# A nanobody against a Bacillaceae DUF4288 protein

The starting design is a nanobody (VHH) set against a DUF4288 domain-containing protein from Bacillaceae. Every structure here is a prediction, and every effect on binding is judged by scoring the modelled interface, with nothing measured.

Target: MTIYLIQFEAIPHTDNPESEECVGAFVNCWVKSTNTKLALNKAKKYVNNQGWEVISIEDQFIASRDMYLGETEEDEELLESFDKAMREGISAFFYKYEEYEDLDENESDIIH

Starting nanobody: QVQLVESGGGLVQVGGSLRLSCVVSGSFLRLSPMGWYRQAPGKRREMVADIFSDRITRYAGSVKGRFTISRDNAKKTSYLQMNNVKPEDTGVYYCRLILKDDYWGQGTQVTVSS

Predicted complex (target, then binder):
């Protein structure tokens, strides 16, 4: 069994509570699978069951634990996502984003 | 620790082009989104572009078709190609790395002159 990392963009279903706070997300999805085609199908089903629709897919590649052994606390969070997929068969990490605005000052997000 | 350093800012004439770079030092974070934001004096910082992968990008409406975001994971670098610049593009441009916490560079000034 191999861990596949699939990167995609998804939007929340209309009835997903997240649709009130964000318009989409970038998603890393780690899938324990025997091949890429099955991994992709499992990833799409997994996020769909959580109320998200995949709208584009970029990369599918074999992941290894060594890719996540970095120096920062952020590397540890990505490593935990990998390790969760090893234990449970699948995990996903969502980077949610709000509607980018032709909006003026009201919707500008100042991130600290 | 992770640090972001922007470069490539400066003075550019209306209709001209400029390329900004952002180098990440520290651990390689190819799986995280990167972005470019800008702030004009007296205004809030606004999103310009985000990149997750070569084919998964987002742009502010005001720059779409004129600016292109890209990344080179081997060099740990994000680029913002600014073409056909306008006076309203003047501001400080910040690189952003999106994790659980956000990381920002110190910014690079872009000034569009007529």
């Amino acid at each position: 069994m191999t861990i596949y990392l699939i990167q995609f963009e998804a939007i929340p279903h209309t009835d997903n509570p997240e649709s009130e706070e964000c318009v989409g997300a970038f998603v890393n999805c780690w899938v324990k699978s025997t091949n890429t085609k099955l991994a992709l199908n499992k990833a799409k089903k997994y996020v769909n069951n959580q109320g998200w629709e995949v709208i584009s897919i970029e990369d599918q590649f074999i992941a290894s634990r060594d890719m996540y052994l970095g120096e920062t606390e952020e590397d540890e969070e990505l490593l935990e996502s990998f390790d969760k997929a090893m234990r449970e068969g699948i995990s996903a990490f969502f980077y949610k984003y709000e509607e980018y605005e032709d909006l003026d000052e009201n919707e500008s997000d100042i991130i600290h | 620790q992770v640090q972001l350093v922007e470069s490539g800012g400066g003075l550019v004439q209306v209709g001209g082009s400029l390329r900004l770079s952002c180098v990440v030092s520290g651990s390689f974070l190819r799986l995280s989104p990167m972005g470019w934001y800008r702030q004009a004096p007296g205004k809030r910082r606004e999103m310009v572009a985000d990149i997750f992968s070569d084919r998964i990008t987002r742009y502010a409406g005001s720059v779409k078709g004129r600016f292109t975001i890209s990344r080179d994971n081997a060099k740990k670098t994000s680029y913002l190609q600014m073409n056909n610049v306008k006076p309203e593009d003047t501001g400080v441009y910040y690189c952003r790395l999106i994790l659980k916490d956000d990381y920002w560079g110190q910014g690079t000034q872009v000034t569009v002159s007529s």

Numbering runs sequentially along each chain, without an antibody scheme. The binder's CDR2 lies across the target's strands, with F52, I56 and R58 all meeting target F26. In CDR1, L31 rests against target L5 and Y68, and S32 hydrogen-bonds to target Y95. CDR3 faces an acidic target helix bearing E74 and E77.

All mutations are in the binder. Each variant is made from, and compared with, the parent sequence, meaning the best design so far.

## CDR3 and CDR2 over the target's strands

The first variant changes I to Q at position 98 and is superior by the score. In CDR3, I98 only grazes target Y95, whereas Q98 lies against that ring and hydrogen-bonds to the backbone of target K96. The pose shifts, and binder I56 gains contact with target Q7. Glutamine's reach and amide tip probably help it engage the strand. Q98 enters the parent sequence.

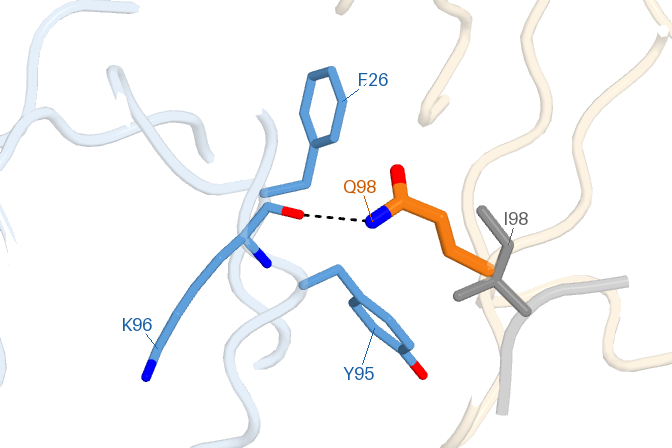
I to Q at position 98 beside target F26, Y95 and K96, with the old side chain gray, the new one orange and target residues blue. The close-ups each come from a single predicted structure, whose polar contacts are dashed; the text follows the consensus of the predictions, so the two can differ.

F to P at position 52 is far inferior by the score. The parent's F52 spreads over target Q7, F26, V27, N28 and Y95, but the proline variant has no reliable pose. Proline removes the broad aromatic surface and constrains the backbone, and either could unseat CDR2.

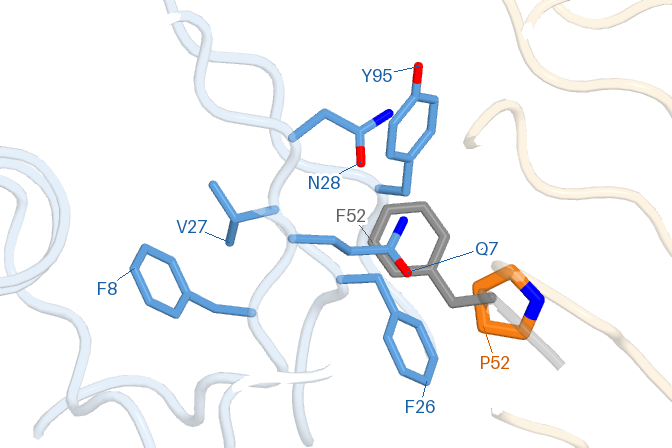
F to P at position 52, near target Q7, F26, V27, N28 and Y95.

Combining F to I at position 52 with R to I at position 58 also gives a far inferior score. The complex cannot be modelled with confidence. Isoleucine lacks both the flat face of F52 and the length of R58, which lies along target F26 and Y97, but the two effects cannot be separated.

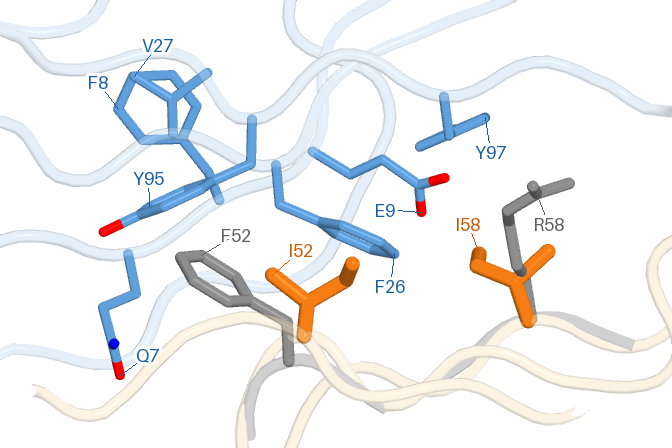
F to I at position 52 and R to I at position 58, laid onto the parent's pose near target F26, Y95 and Y97.

With R to Q at position 58, the variant scores as far inferior. Q58 keeps target Y97, reaches Y100 and hydrogen-bonds to the E98 backbone, but leaves F26. In the shifted pose, binder R30 and R55 gain salt bridges to target D59 and E58, respectively. Meanwhile binder D50 loses target F26, and binder F52 loses target V27 and Y95. The new polar contacts apparently cannot make up for looser central packing.

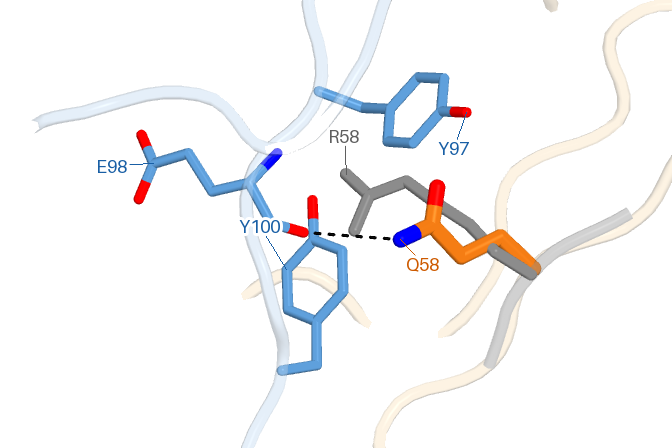
R to Q at position 58 near target Y97, E98 and Y100, with the old binder laid onto the new pose.

L to Y at position 29, together with I to T at position 56, is far inferior by the score. No dependable pose emerges. In the parent, L29 only brushes target E74, while I56 nestles among target Q7, F8, E9, F26 and I57. A smaller, polar threonine could weaken that packing, though the tyrosine may also be responsible.

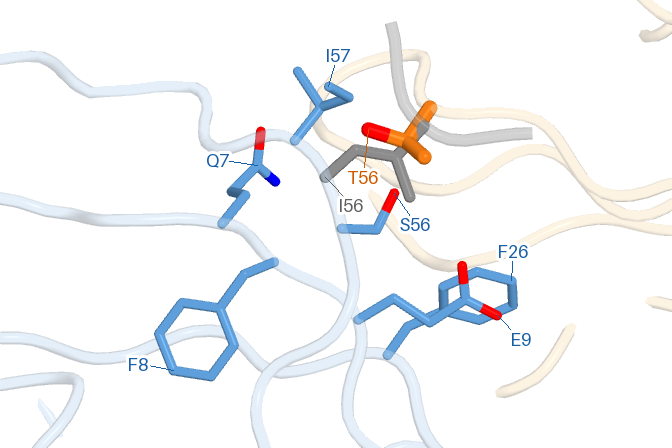
I to T at position 56, laid onto the parent's pose among target Q7, F8, E9, F26 and I57.

## Contacts with the acidic patches

Changing L to A at position 99 leaves the score essentially level. L99 rests on target E74, and A99 makes only faint contact with E74 and Y95. A hydrocarbon side chain against a carboxylate seems to contribute little. The parent sequence stays as it is.

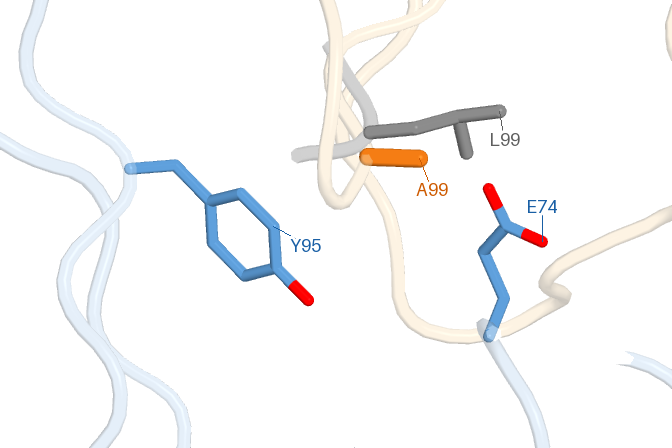
L to A at position 99, beside target E74 and Y95.

R to Y at position 55 is likewise on a par with the parent. This CDR2 position trades a salt bridge to target D59 for packing against target E58. The two contacts may be of similar value, so a positive charge does not appear essential. R55 stays for this round.

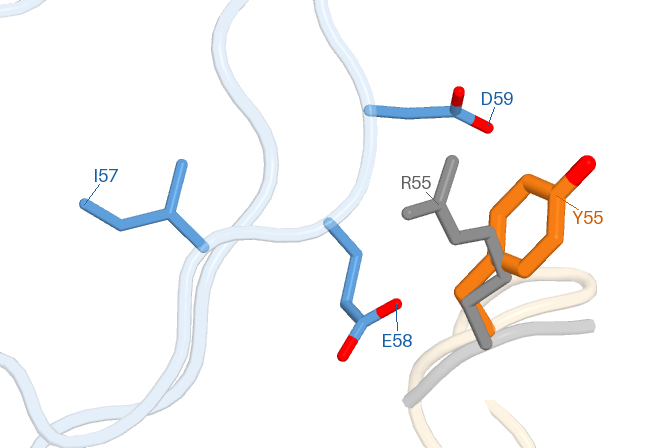
R to Y at position 55, next to target I57, E58 and D59.

The variant with S to T at position 53 is inferior by the score. S53 scarcely reaches target Q7, while T53 contacts target F26 and hydrogen-bonds to E58. The pose moves, bringing new contacts that include binder F52 with target Y97. However, binder P33 and D50 both leave target F26, and F52 leaves target Q7. Accommodating one extra methyl group seems to cost the neighbors more than it gains.

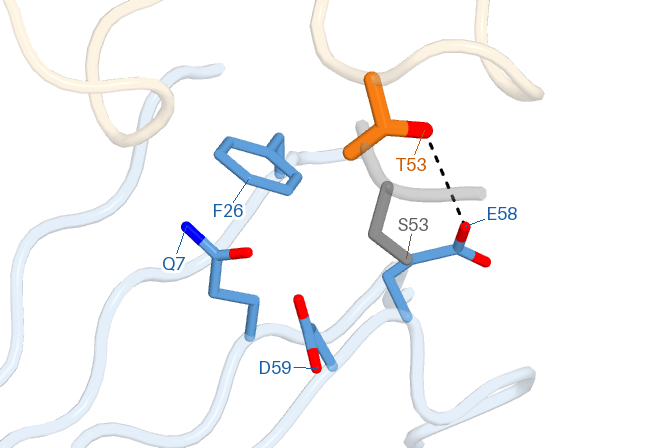
S to T at position 53, near target Q7, F26, E58 and D59.

## The CDR2 face and the neighboring CDR1 loop

I to F at position 56, paired with Q to I at position 98, is far inferior by the score. The variant has no trustworthy pose. Restoring I98 gives up the glutamine that bonded to the target K96 backbone, but it also makes this simply the starting design with F56. Since the starting design does dock, the ring is the likelier cause, perhaps being too bulky for the space by target F8 and F26.

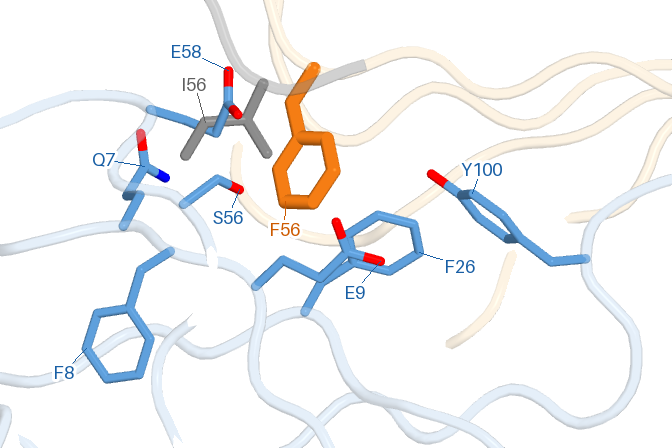
I to F at position 56, among target Q7, F8, E9, F26 and E58.

F to A at position 52 yields a far inferior score. The prediction settles on no convincing arrangement. A methyl group cannot cover the patch from target Q7 to Y95, and because alanine lacks proline's backbone constraint, the result points to the missing ring itself.

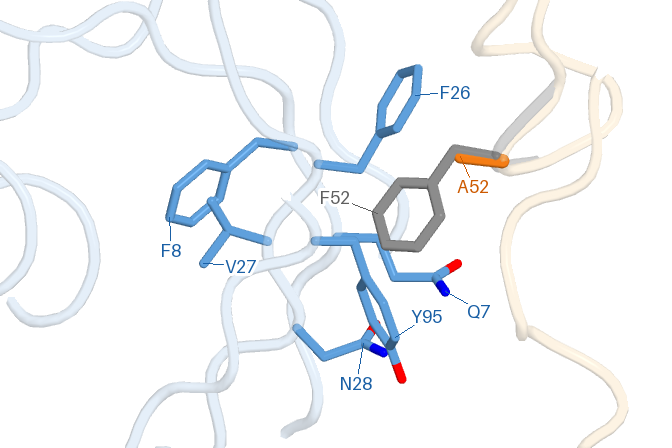
F to A at position 52, laid onto the parent's pose near target Q7, F26, N28 and Y95.

Two conservative mutations, L to V at position 29 and D to E at position 54, together score about the same as the parent. V29 gives up a marginal contact with target E74. D54 has no persistent partner, and E54 just skims target E58. Although the pose shifts, both positions look peripheral, and neither mutation is kept.

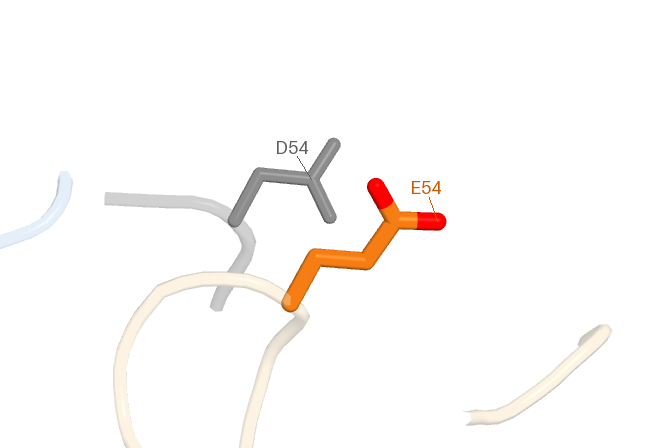
D to E at position 54, with no target residue close enough to be drawn.

R to Y at position 30 makes no real difference to the score. R30 lightly touches target M67, and Y30 finds no lasting contact. This CDR1 side chain appears to carry little of the interface, and the parent retains arginine.

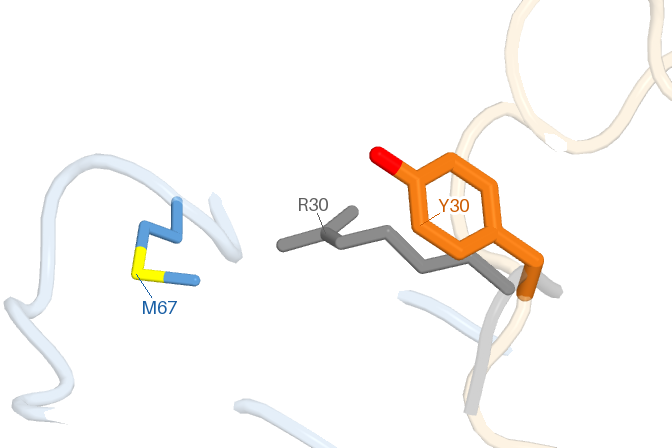
R to Y at position 30, near target M67.

When F becomes Y at position 52, the variant is far inferior by the score. Adding just a hydroxyl leaves the binder without a confident placement. The site around target F26 and V27 may lack room or a hydrogen-bond partner for that group. Aromatic character alone seems insufficient.

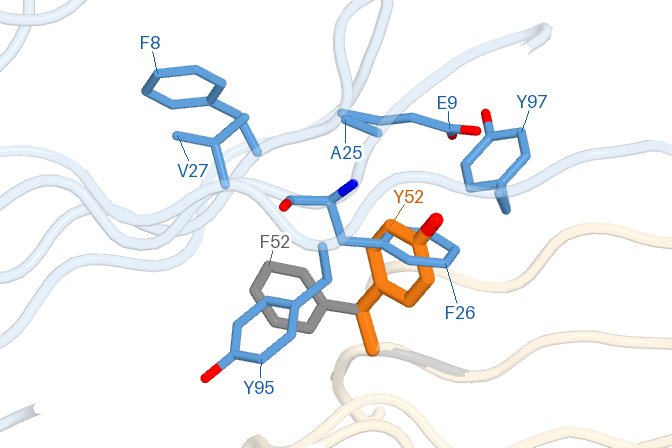
F to Y at position 52, laid onto the parent's pose near target F8, F26, V27 and Y95.

## CDR1 and CDR3 between the helices and strands

L to A at position 31 is inferior by the score. The backbone hydrogen bond to target N28 survives, but A31 replaces leucine's contacts with target L5, F61 and Y68 with packing on L78. Elsewhere, binder M47 gains target Y100 and binder I56 loses target Q7. Alanine probably underfills this hydrophobic pocket.

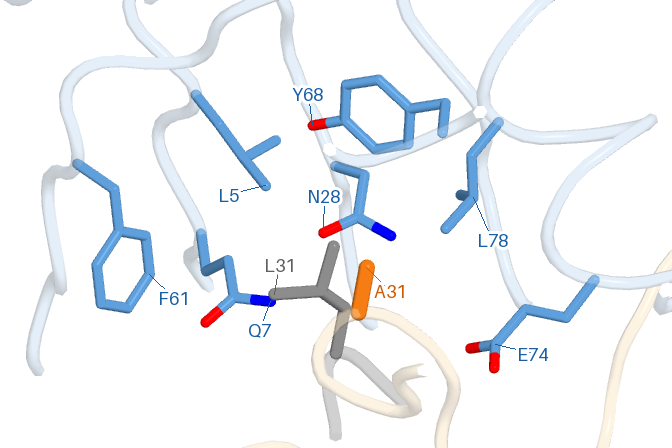
L to A at position 31, among target L5, N28, F61, Y68 and L78.

L to G at position 99 proves superior by the score. G99 drops the contact with target E74 and only grazes Y95, while binder R30 gains a hydrogen bond to the target M67 backbone. Since alanine was neutral, removing bulk is not the whole explanation. Glycine's backbone freedom may let CDR3 settle better, though the contacts do not show this. G99 joins Q98 in the parent sequence.

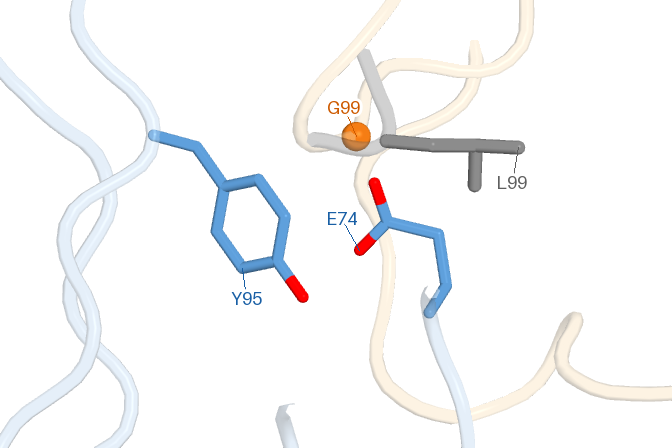
L to G at position 99, beside target E74 and Y95.

R to H at position 55, made with Q to Y at position 98, is superior by the score. H55 replaces the salt bridge to target D59 with a hydrogen bond and packing on the same residue. Q98 in this parent lies against target Y95, whereas Y98 spans F26, Y95 and Y97. Binder framework residue R44 also gains contact with target E101. Joining the aromatic cluster is a plausible benefit, but neither mutation is tested alone. Both pass into the parent sequence.

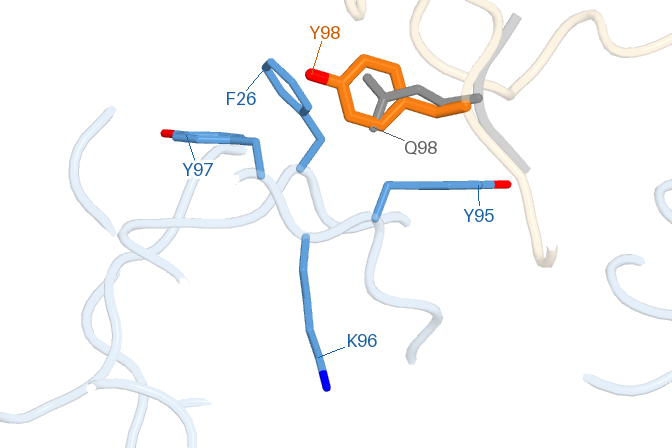
Q to Y at position 98, beside target F26, Y95, K96 and Y97.

## The CDR1 pocket and the aromatic patch

S to R at position 27 plus L to R at position 31 is far inferior by the score. No credible pose is found. The parent's S27 sits against target T72, and its L31 among target L5, Y68 and L78. Although the target is acidic, burying a charge in that hydrophobic pocket is likely to be costly. R27 may contribute too.

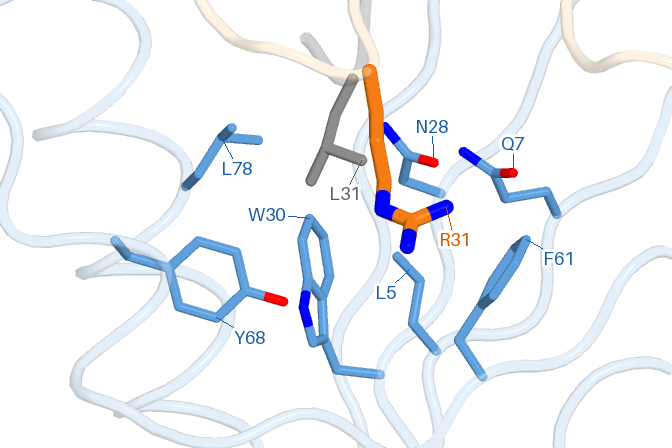
L to R at position 31, laid onto the parent's pose among target L5, N28, Y68 and L78.

F to T at position 52 comes out far inferior by the score. F52 covers target Q7, F26, V27 and N28 in this parent, and with threonine the pose is uncertain. A short, polar side chain presumably cannot replace the ring, even with Y98 now also on target F26.

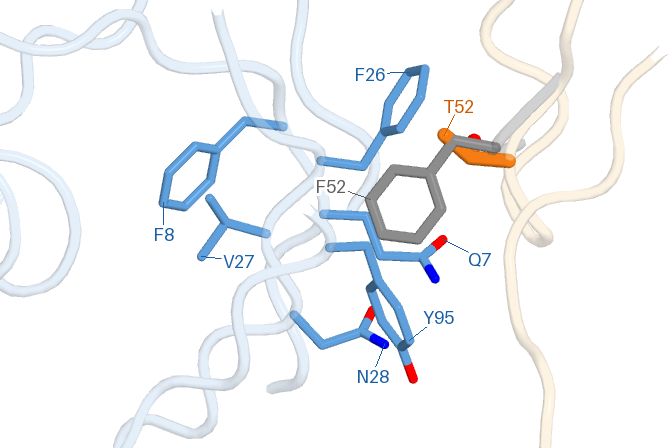
F to T at position 52, laid onto the parent's pose near target Q7, F26, V27 and N28.

For R to Y at position 58, the score is far inferior. The model cannot place the binder reliably. Neither this ring nor the earlier glutamine substitutes for arginine along target F26 and Y97. Its length, flexibility and flat, charged tip may all suit this aromatic surface with acidic neighbors.

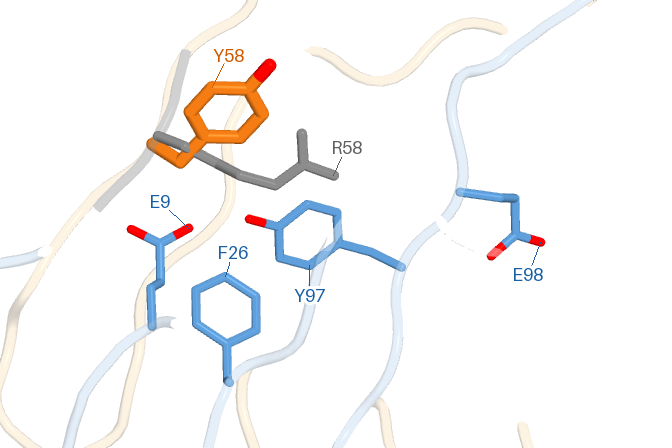
R to Y at position 58, laid onto the parent's pose near target E9, F26, Y97 and E98.

## What the target favors

The best design carries H55, Y98 and G99. It is far superior to the start by the score, and its interface is predicted with confidence.

Final nanobody: QVQLVESGGGLVQVGGSLRLSCVVSGSFLRLSPMGWYRQAPGKRREMVADIFSDHITRYAGSVKGRFTISRDNAKKTSYLQMNNVKPEDTGVYYCRLYGKDDYWGQGTQVTVSS

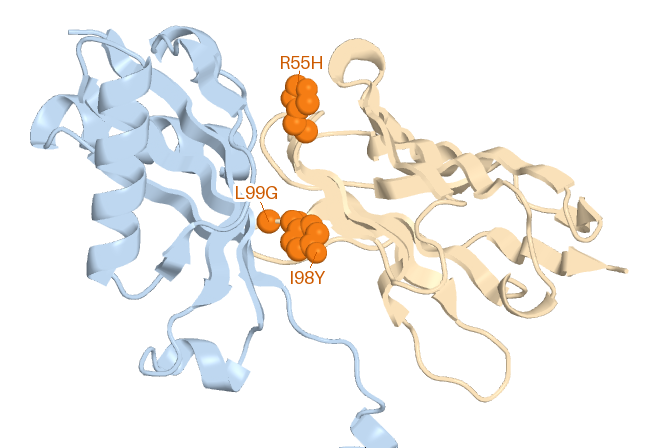
The whole final complex, with the target pale blue, the binder pale orange and side chains that differ from the start as orange spheres.

The predictions favor a binder centered on target F26 and the adjoining Y95 and Y97. Binder position 52 needs phenylalanine, as even tyrosine scores far lower. Position 58 favors arginine, position 56 the compact hydrophobic isoleucine, and position 31 a leucine to fill the pocket at target L5, Y68 and L78.

At binder position 98, the models favor a side chain that reaches the strand around target Y95: glutamine, or tyrosine when accompanied by H55. Glycine is preferred at 99 and serine over threonine at 53. Positions 29, 30, 54 and 55 tolerate some substitution.

The changes to avoid are replacing F52 or R58, enlarging I56, shrinking L31 and probably putting a charge in its pocket. In these predictions, extra hydrogen bonds and salt bridges do not pay when they come at the expense of packing on target F26.